# Substitutions in an antibody Fv against cyanophage Pam3 gp18

The target was the cyanophage baseplate Pam3 plug gp18 domain-containing protein.

Target sequence: MQSKKRLDGERMEAIKFNDANDIVTKVVLDNVQYRIRLTWNAVGEFWTLHLWDNDKKPLCCNLKIVPNFPLLMNHHRPGIPSGELIVLTDLEKITRSSFSNGAASLIYVTEAEFYGETV

Starting Fv, numbered sequentially along each chain: VH: QVQLQQSGPRLVRPSQTLSLTCAISGDSISNTDVAWSWIRQSPSRGLEWLGRTLYQKKWYNDYAVSVKSRITVNPDTSRNQFTLQLNSVTPEDTALYYCARDKMKERIGLPTVFDYWGQGTLVTVSS VL: QSALTQPASVSGSPGQSITISCTGTSSDVGLGKLLNWYQQHPDKAPKVLLYETNKRASGVSSRFSGSKSGNTASLTISGLQAEDQADYHCSSQTLFWEPVFGGGTKLTVL

Computed backbone of the complex, before any changes:
């Protein structure tokens, strides 16, 4: 069952971000490099996520972060990771400080972990 | 509206394969908004999700850790049904087996809702 | 290993209110997860009663309500009736999207 689930004692690896209102970080998803930009909308009080390839070509734009929801589910196409980006939290609402204080974590879940094995 | 009708043998000998079928009416097995699950119920374990099949541009199978080595769930699009096969059964596999539709549209971080269930099939594993 | 914990049984008299708890762990079901509740009468399949913690399925009486605080969800049944005598199951899922059920609670209406 290990293709879907990490080993006991292994934590889900959170994507780390600096404590800022507009952050770009490099990530490796399915052994491919991408760039993720997180932007805090102070007026609306929410985060948005943008995904770019390593050459800074936009792949998926302006996704409003909703707690515990797969952000890429309706956006799969060539060039987009086949798994899911998810913000895990016990919070009903994600705040400006939720990533920095550890109350929310951005994770990547592989295709096998989220959907299962292809038939 | 949606109905799930189960069929299959109710007595299976140890080491053999338990096989059940769930026929779907009022919905399509290829409905991309749902998955199709098998769940069993026993006095010692309560309700226990076993696995599912689902269609999202491709067919996927997803199985519970406890049975992954022994289980297969197969869709049959021509008959609009899906099957459970559980290999190498023991008396601990004696249970009431249900098929159920689960809602996939609201995923990850939201628990699966099993909104339609079959009538149940009590399967006894005994010599 | 984490599981959803429910009391094995609860009882109440007609007209009273009762609450059934469902407690998860911080590693599995406490991470912002919503819960579903199923009602199961004897010899019948479970049927969904509440979903997303507090939303009633179609046709479910307003006597059934749900709430969540931390890692514990609660099903409250007000104005108990004889027909409410059944098994009640909570459900959620693991961090890796495997559905899990509580052990079930047998409600007896005295």
């Amino acid at each position: 069952m290990q293709s879907k689930k990490r080993l006991d004692g292994e934590r889900m690896e959170a994507i780390k971000f600096n404590d800022a209102n507009d952050i770009v970080t490099k990530v490796v998803l399915d052994n491919v490099q991408y760039r993720i930009r997180l932007t805090w909308n102070a007026v609306g009080e929410f985060w948005t996520l943008h995904l770019w390839d390593n050459d800074k070509k936009p792949l998926c734009c302006n996704l409003k972060i909703v707690p515990n929801f797969p952000l890429l589910m309706n956006h799969h196409r060539p060039g987009i990771p086949s798994g899911e980006l998810i913000v895990l939290t016990d919070l009903e609402k994600i705040t400006r400080s939720s990533f920095s204080n550890g109350a929310a974590s951005l994770i990547y879940v592989t295709e096998a972990e989220f959907y299962g094995e292809t038939v | 509206q949606v109905q799930l009708q189960q069929s299959g043998p109710r007595l299976v000998r140890p080491s053999q394969t338990l096989s059940l079928t769930c026929a779907i009416s009022g919905d399509s097995i290829s409905n991309t908004d749902v998955a199709w699950s098998w769940i069993r119920q026993s006095p010692s374990r309560g309700l226990e999700w076993l696995g599912r099949t689902l269609y999202q541009k491709k067919w996927y199978n997803d199985y519970a850790v406890s049975v992954k080595s022994r289980i297969t769930v197969n869709p049959d699009t021509s008959r609009n049904q899906f099957t459970l096969q559980l290999n190498s059964v023991t008396p601990e596999d004696t249970a009431l087996y249900y098929c159920a539709r689960d809602k996939m549209k609201e995923r990850i971080g939201l628990p699966t809702v099993f909104d339609y269930w079959g009538q149940g099939t009590l399967v006894t594993v005994s010599s | 290993q984490s599981a959803l914990t429910q009391p094995a049984s609860v009882s109440g008299s007609p007209g009273q209110s009762i609450t059934i708890s469902c407690t998860g762990t911080s590693s599995d079901v406490g991470l912002g997860k919503l819960l579903n509740w199923y009602q199961q009468h004897p010899d019948k399949a479970p049927k969904v009663l509440l979903y997303e913690t507090n939303k009633r399925a179609s046709g479910v009486s307003s006597r059934f309500s749900g709430s969540k605080s931390g890692n514990t969800a609660s099903l409250t049944i007000s104005g108990l009736q004889a027909e409410d005598q059944a098994d009640y199951h909570c459900s959620s899922q693991t961090l890796f999207w495997e559905p899990v059920f509580g052990g079930g609670t047998k409600l007896t209406v005295l």

All structures and outcomes here were computed, and no affinity was measured.

## 1. Light L31Y

With light L31Y, the Fv was predicted to grip the target worse than the starting design, our initial reference. This CDR-L1 substitution replaced a leucine with a larger aromatic, but neither Fv docked convincingly, so no contacts explained the loss.

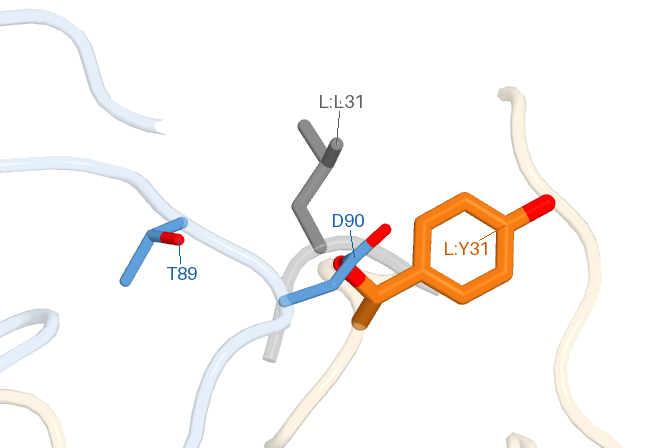
Light L31Y near target Thr89 and Asp90, with the old side chain gray, the new one orange and target residues blue. Here and below, any dashes link polar atoms that lie close in one sampled model; the description keeps to bonds found in a majority of the models.

## 2. Heavy L54F and K57N

Following heavy L54F and K57N, the complex showed impaired binding in the prediction. CDR-H2 gained a ring and lost a positive charge. Without a trustworthy pose, neither change could be tied to the interface.

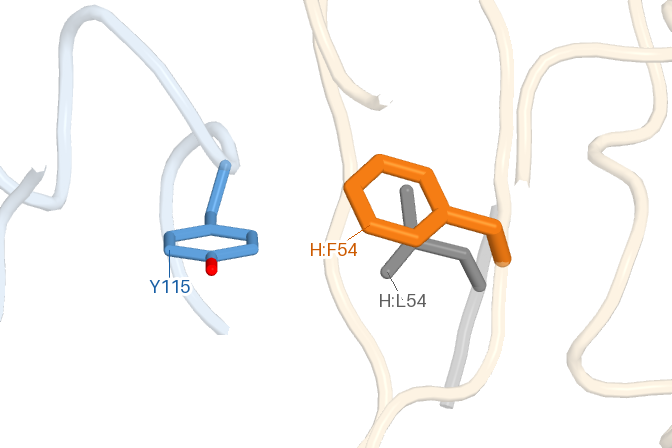
Heavy L54F near target Tyr115.

## 3. Heavy K57D and Y60L

Judged against the reference, the heavy K57D/Y60L mutant's predicted hold was looser. The pair reversed a charge and removed an aromatic ring in CDR-H2, and the Fv's placement stayed uncertain.

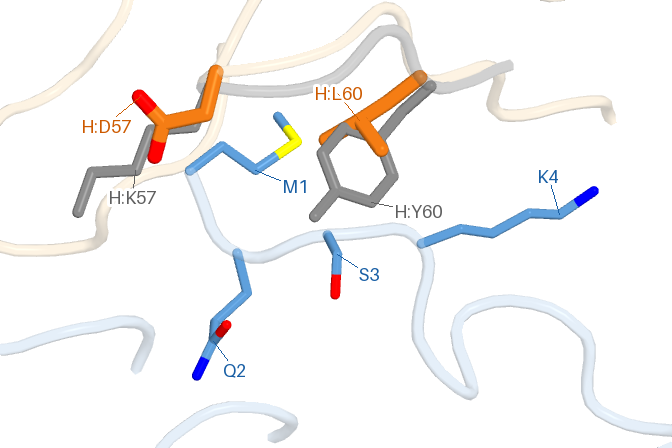
Heavy K57D and Y60L with target Met1, Gln2, Ser3 and Lys4, the old binder overlaid on the new pose.

## 4. Heavy W59M and Y60R

The heavy W59M/Y60R mutant's engagement with the target was predicted to fade. Two adjacent CDR-H2 aromatics became flexible side chains, one of them charged, but the model was too uncertain to show what they touched.

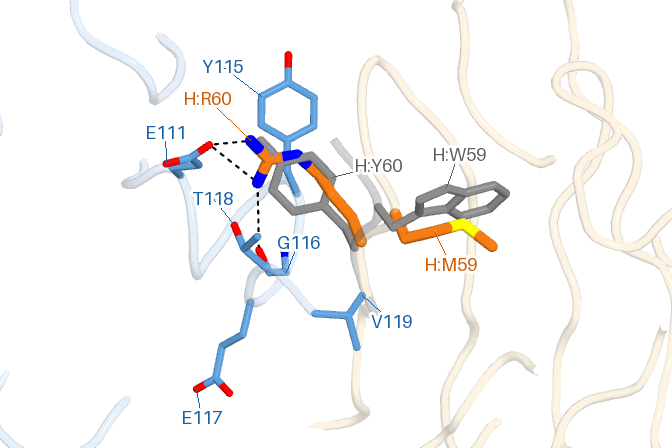
Heavy W59M and Y60R with target Glu111 and Tyr115 through Val119.

## 5. Heavy L110I

With heavy L110I, the Fv was expected to grip about as well as before, and the reference stood. Moving the side chain's branch point was a conservative change in CDR-H3, and the isoleucine made no persistent contact with the target.

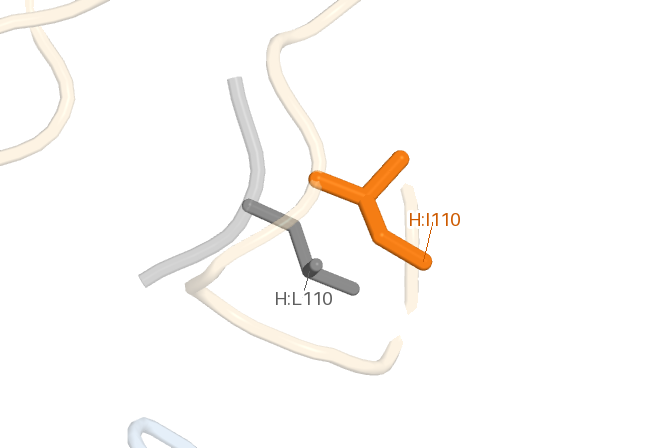
Heavy L110I, with no target residue near enough to draw.

## 6. Heavy L54V and Y60N

Following heavy L54V and Y60N, computed binding was impaired. Both CDR-H2 side chains shrank, with an amide replacing the tyrosine ring. No reliable arrangement of the complex emerged to explain the result.

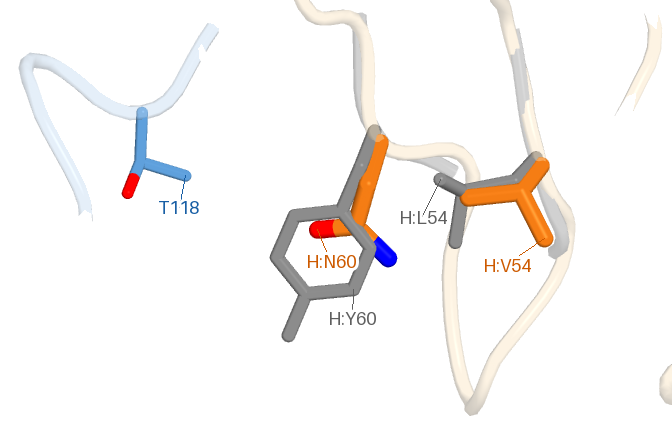
Heavy L54V and Y60N with target Thr118, the old binder overlaid on the new pose.

## 7. Heavy L54F

Compared with the reference, the heavy L54F mutant had a looser modelled hold. Phenylalanine was therefore unfavorable even without its partner from mutant 2, although the uncertain docking left the reason open.

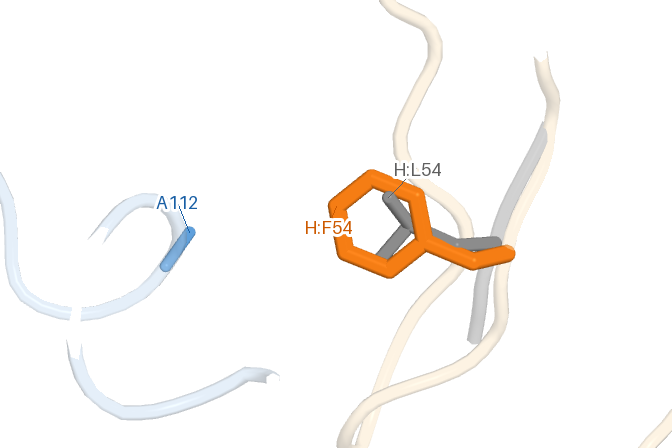
Heavy L54F with target Ala112, the old binder overlaid on the new pose.

## 8. Heavy R107M and light L31N

For the mutant carrying heavy R107M and light L31N, predicted engagement weakened. CDR-H3 lost a charge while CDR-L1 became more polar, and there were no dependable contacts to interpret.

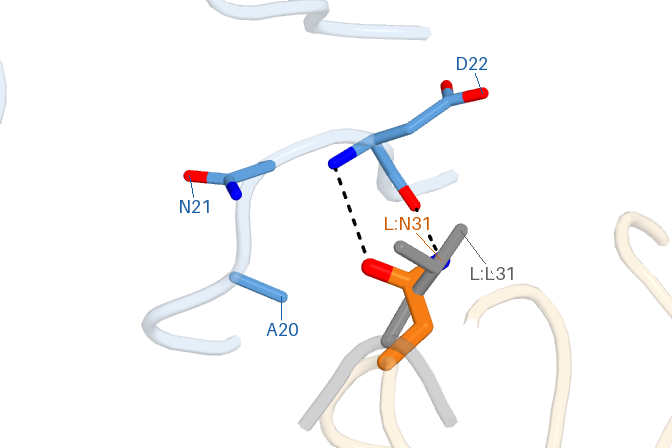
Light L31N with target Ala20, Asn21 and Asp22, the old binder overlaid on the new pose.

## 9. Light G30D

With light G30D, the predicted grip was about the same, and the substitution was not kept. The aspartate added a charge to CDR-L1 but found no steady partner on the target.

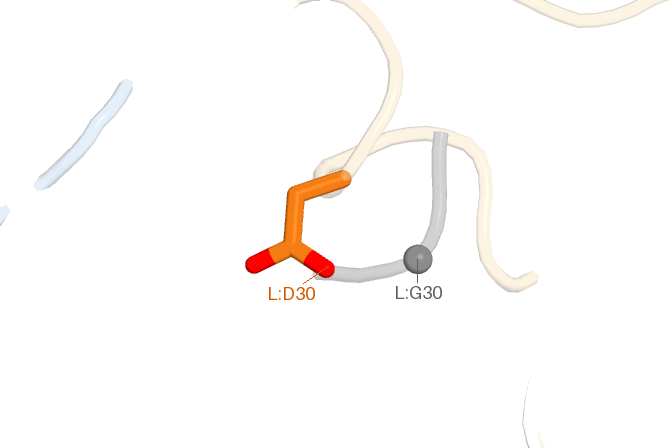
Light G30D, the old binder overlaid on the new pose, with no target residue within drawing range.

## 10. Heavy K105S and R107M

Following heavy K105S and R107M, the modelled complex showed poorer binding. Two positive charges left CDR-H3 together, and with the pose unresolved, neither could be singled out.

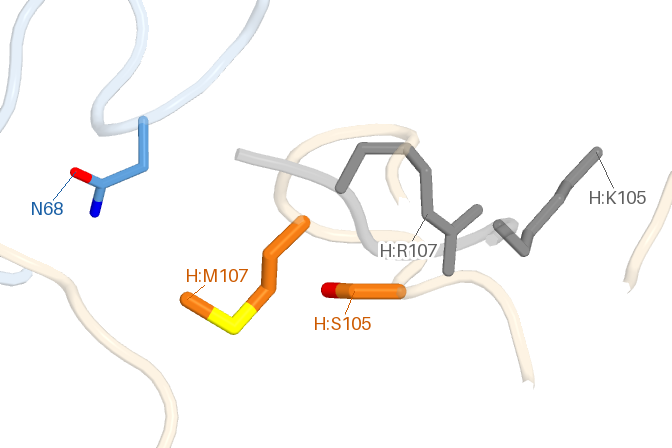
Heavy K105S and R107M with target Asn68, the old binder overlaid on the new pose.

## 11. Heavy N61D and light F96M

Against the reference, the mutant with heavy N61D and light F96M was predicted to hold more loosely. An amide became an acid in CDR-H2, and CDR-L3 lost a ring. Again the placement was too doubtful to supply a reason.

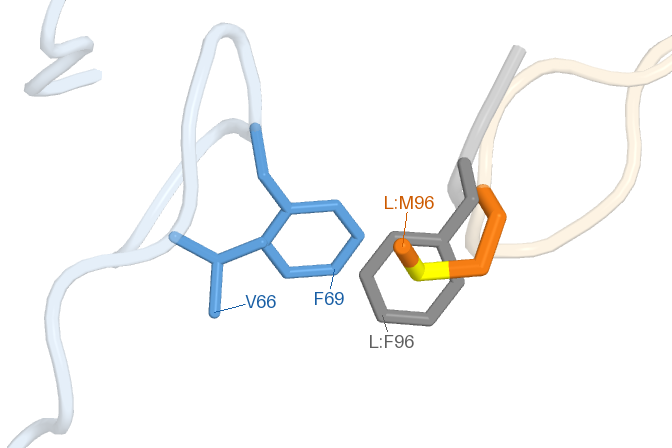
Light F96M with target Val66 and Phe69, the old binder overlaid on the new pose.

## 12. Light E98P

The light E98P mutant's engagement was predicted to intensify, and it became the reference. Unlike the starting Fv, it settled into a definable pose, yet the proline itself made no lasting contact with the target. The effect was presumably indirect. Proline restricts the backbone and may have organized CDR-L3, including the neighboring light Phe96 and Trp97, though losing the glutamate's charge could also have helped.

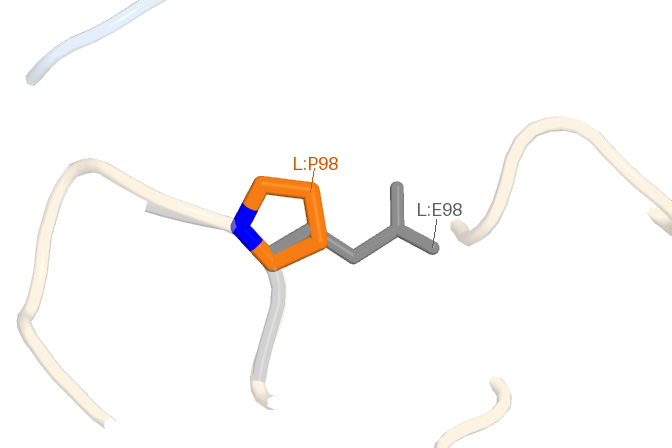
Light E98P, the old binder overlaid on the new pose, with no target residue near enough to draw.

## 13. Heavy Y60F and light G32D

With heavy Y60F and light G32D, the Fv was predicted to grip far worse. In the reference, heavy Tyr60 hydrogen-bonded to target Glu111 and lay against that residue and target Tyr115, Gly116 and Thr118. Light Gly32 made a backbone hydrogen bond to target Asp90.

The mutant no longer docked convincingly. Phenylalanine kept the ring but lacked the hydroxyl, while aspartate may have strained CDR-L1 or repelled target Asp90. Either substitution could have caused the loss.

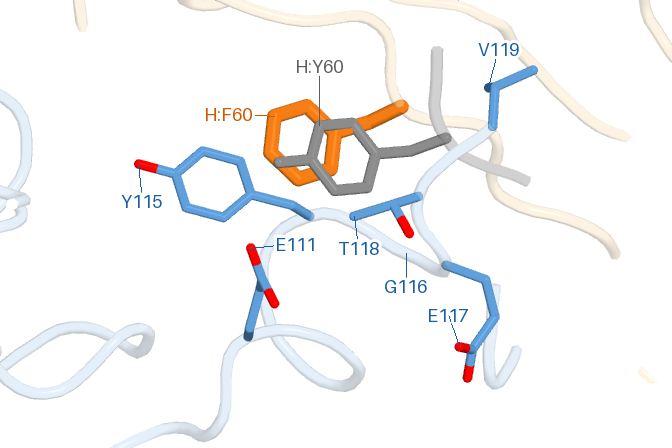
Heavy Y60F with target Glu111 and Tyr115 through Val119.

## 14. Heavy Y60L

Following heavy Y60L alone, predicted binding was severely impaired, and the defined pose was lost. Leucine could offer neither a side-chain hydrogen bond to target Glu111 nor a flat ring to set against target Tyr115, Gly116 and Thr118. This suggested that the tyrosine was an anchor, consistent with every earlier mutant that replaced it, although it did not separate the roles of ring and hydroxyl.

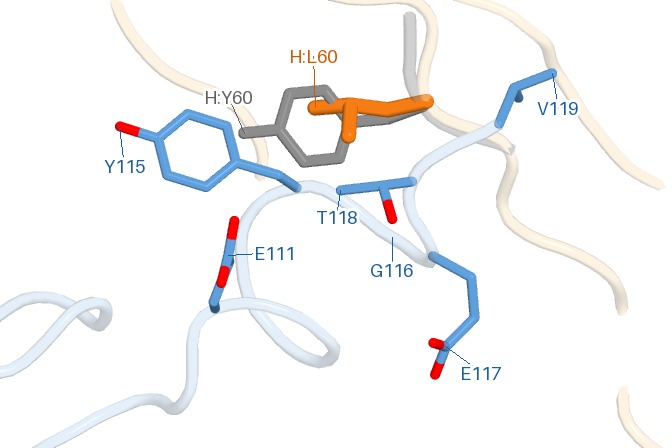
Heavy Y60L with target Glu111 and Tyr115 through Val119, the mutant overlaid on the earlier design's pose.

## 15. Heavy K57R and light L31Y

Judged against the reference, the mutant with heavy K57R and light L31Y had a firmer predicted hold, and both substitutions were carried forward. Heavy Lys57 had lacked a stable partner, whereas arginine, with its longer reach and broad guanidinium group, rested on target His76 and formed a salt bridge with target Glu111.

Light Leu31 had touched target Leu88, Thr89 and Ala103. Tyrosine kept the first two contacts and added a hydrogen bond to the backbone of target Leu88. Both substitutions made plausible gains, so neither could take sole credit. Light L31Y alone had been unfavorable in mutant 1, before light Pro98 was present.

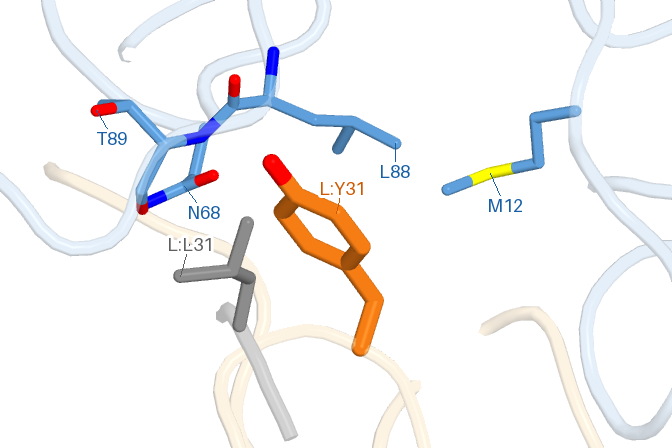
Light L31Y with target Met12, Asn68, Leu88 and Thr89, the old binder overlaid on the new pose.

## 16. Light S27G

The light S27G mutant's engagement was predicted to remain steady, so the reference was retained. Light Ser27 in CDR-L1 had rested against target Gly9, and glycine gave up that contact, which apparently contributed little.

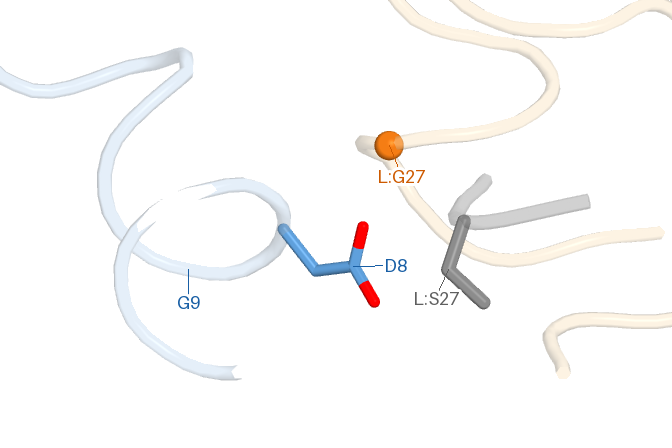
Light S27G near target Asp8 and Gly9.

## 17. Heavy K105S and light S27K

With heavy K105S and light S27K, the Fv was predicted to grip far better, and it became the reference. The local contacts hardly explained this. Heavy Lys105 had made no consistent contact, and the serine only grazed target Phe69. Light Lys27 lost the contact with target Gly9 and found no steady replacement.

The pose shifted, however. Light Tyr31 gained packing against target Asp90, while light Leu95 and Phe96 left target Phe114 and met target Ile86 and Leu88, respectively. This reseating of hydrophobic CDR-L3 residues on a target strand may have produced the gain. Neither substitution was tested alone, and heavy K105S had been part of an unfavorable pair in mutant 10.

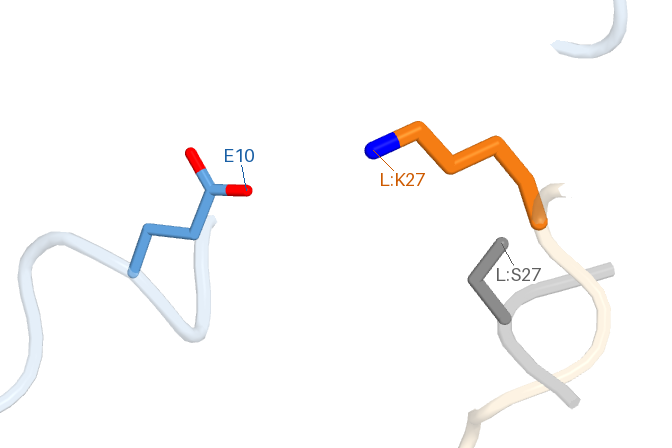
Light S27K with target Glu10, the old binder overlaid on the new pose.

## The final design and what the target favored

Mutant 17 was the best overall, with a confidently modelled interface and far better predicted binding than the start. It carried heavy K57R and K105S, and light S27K, L31Y and E98P.

Final sequence: VH: QVQLQQSGPRLVRPSQTLSLTCAISGDSISNTDVAWSWIRQSPSRGLEWLGRTLYQRKWYNDYAVSVKSRITVNPDTSRNQFTLQLNSVTPEDTALYYCARDKMSERIGLPTVFDYWGQGTLVTVSS VL: QSALTQPASVSGSPGQSITISCTGTSKDVGYGKLLNWYQQHPDKAPKVLLYETNKRASGVSSRFSGSKSGNTASLTISGLQAEDQADYHCSSQTLFWPPVFGGGTKLTVL

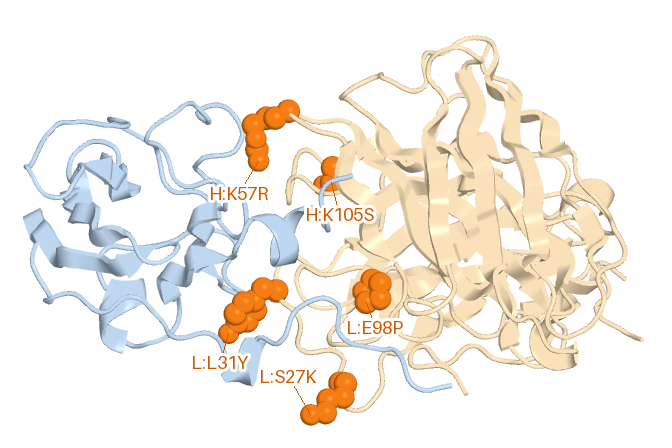
The whole final complex, with the target pale blue, the binder pale orange and side chains that differ from the start as orange spheres.

On the heavy chain, the predictions favored hydrogen-bond donors and positive charge around target Glu111, supplied by Tyr60, Arg57 and Lys58. Heavy Arg57 also hydrogen-bonded to target His76 and the backbone of target Ser82. Heavy Trp59 and Asn61 paired backbone to backbone with target Val119 and Glu117, respectively, and heavy Leu110 lay against target Arg6 and Phe114.

On the light chain, they favored aromatic and aliphatic side chains around the target's Ile86–Asp90 stretch, supplied by Tyr31, Leu95 and Phe96, with light Trp97 covering target Ser3 and Lys4. They also favored residues with little or no direct contact: light Pro98, and heavy Ser105 together with light Lys27.

The predictions argued most strongly against replacing heavy Tyr60. They also disfavored phenylalanine at heavy position 54 in the starting background, and left aspartate at light position 32, beside target Asp90, suspect but untested on its own.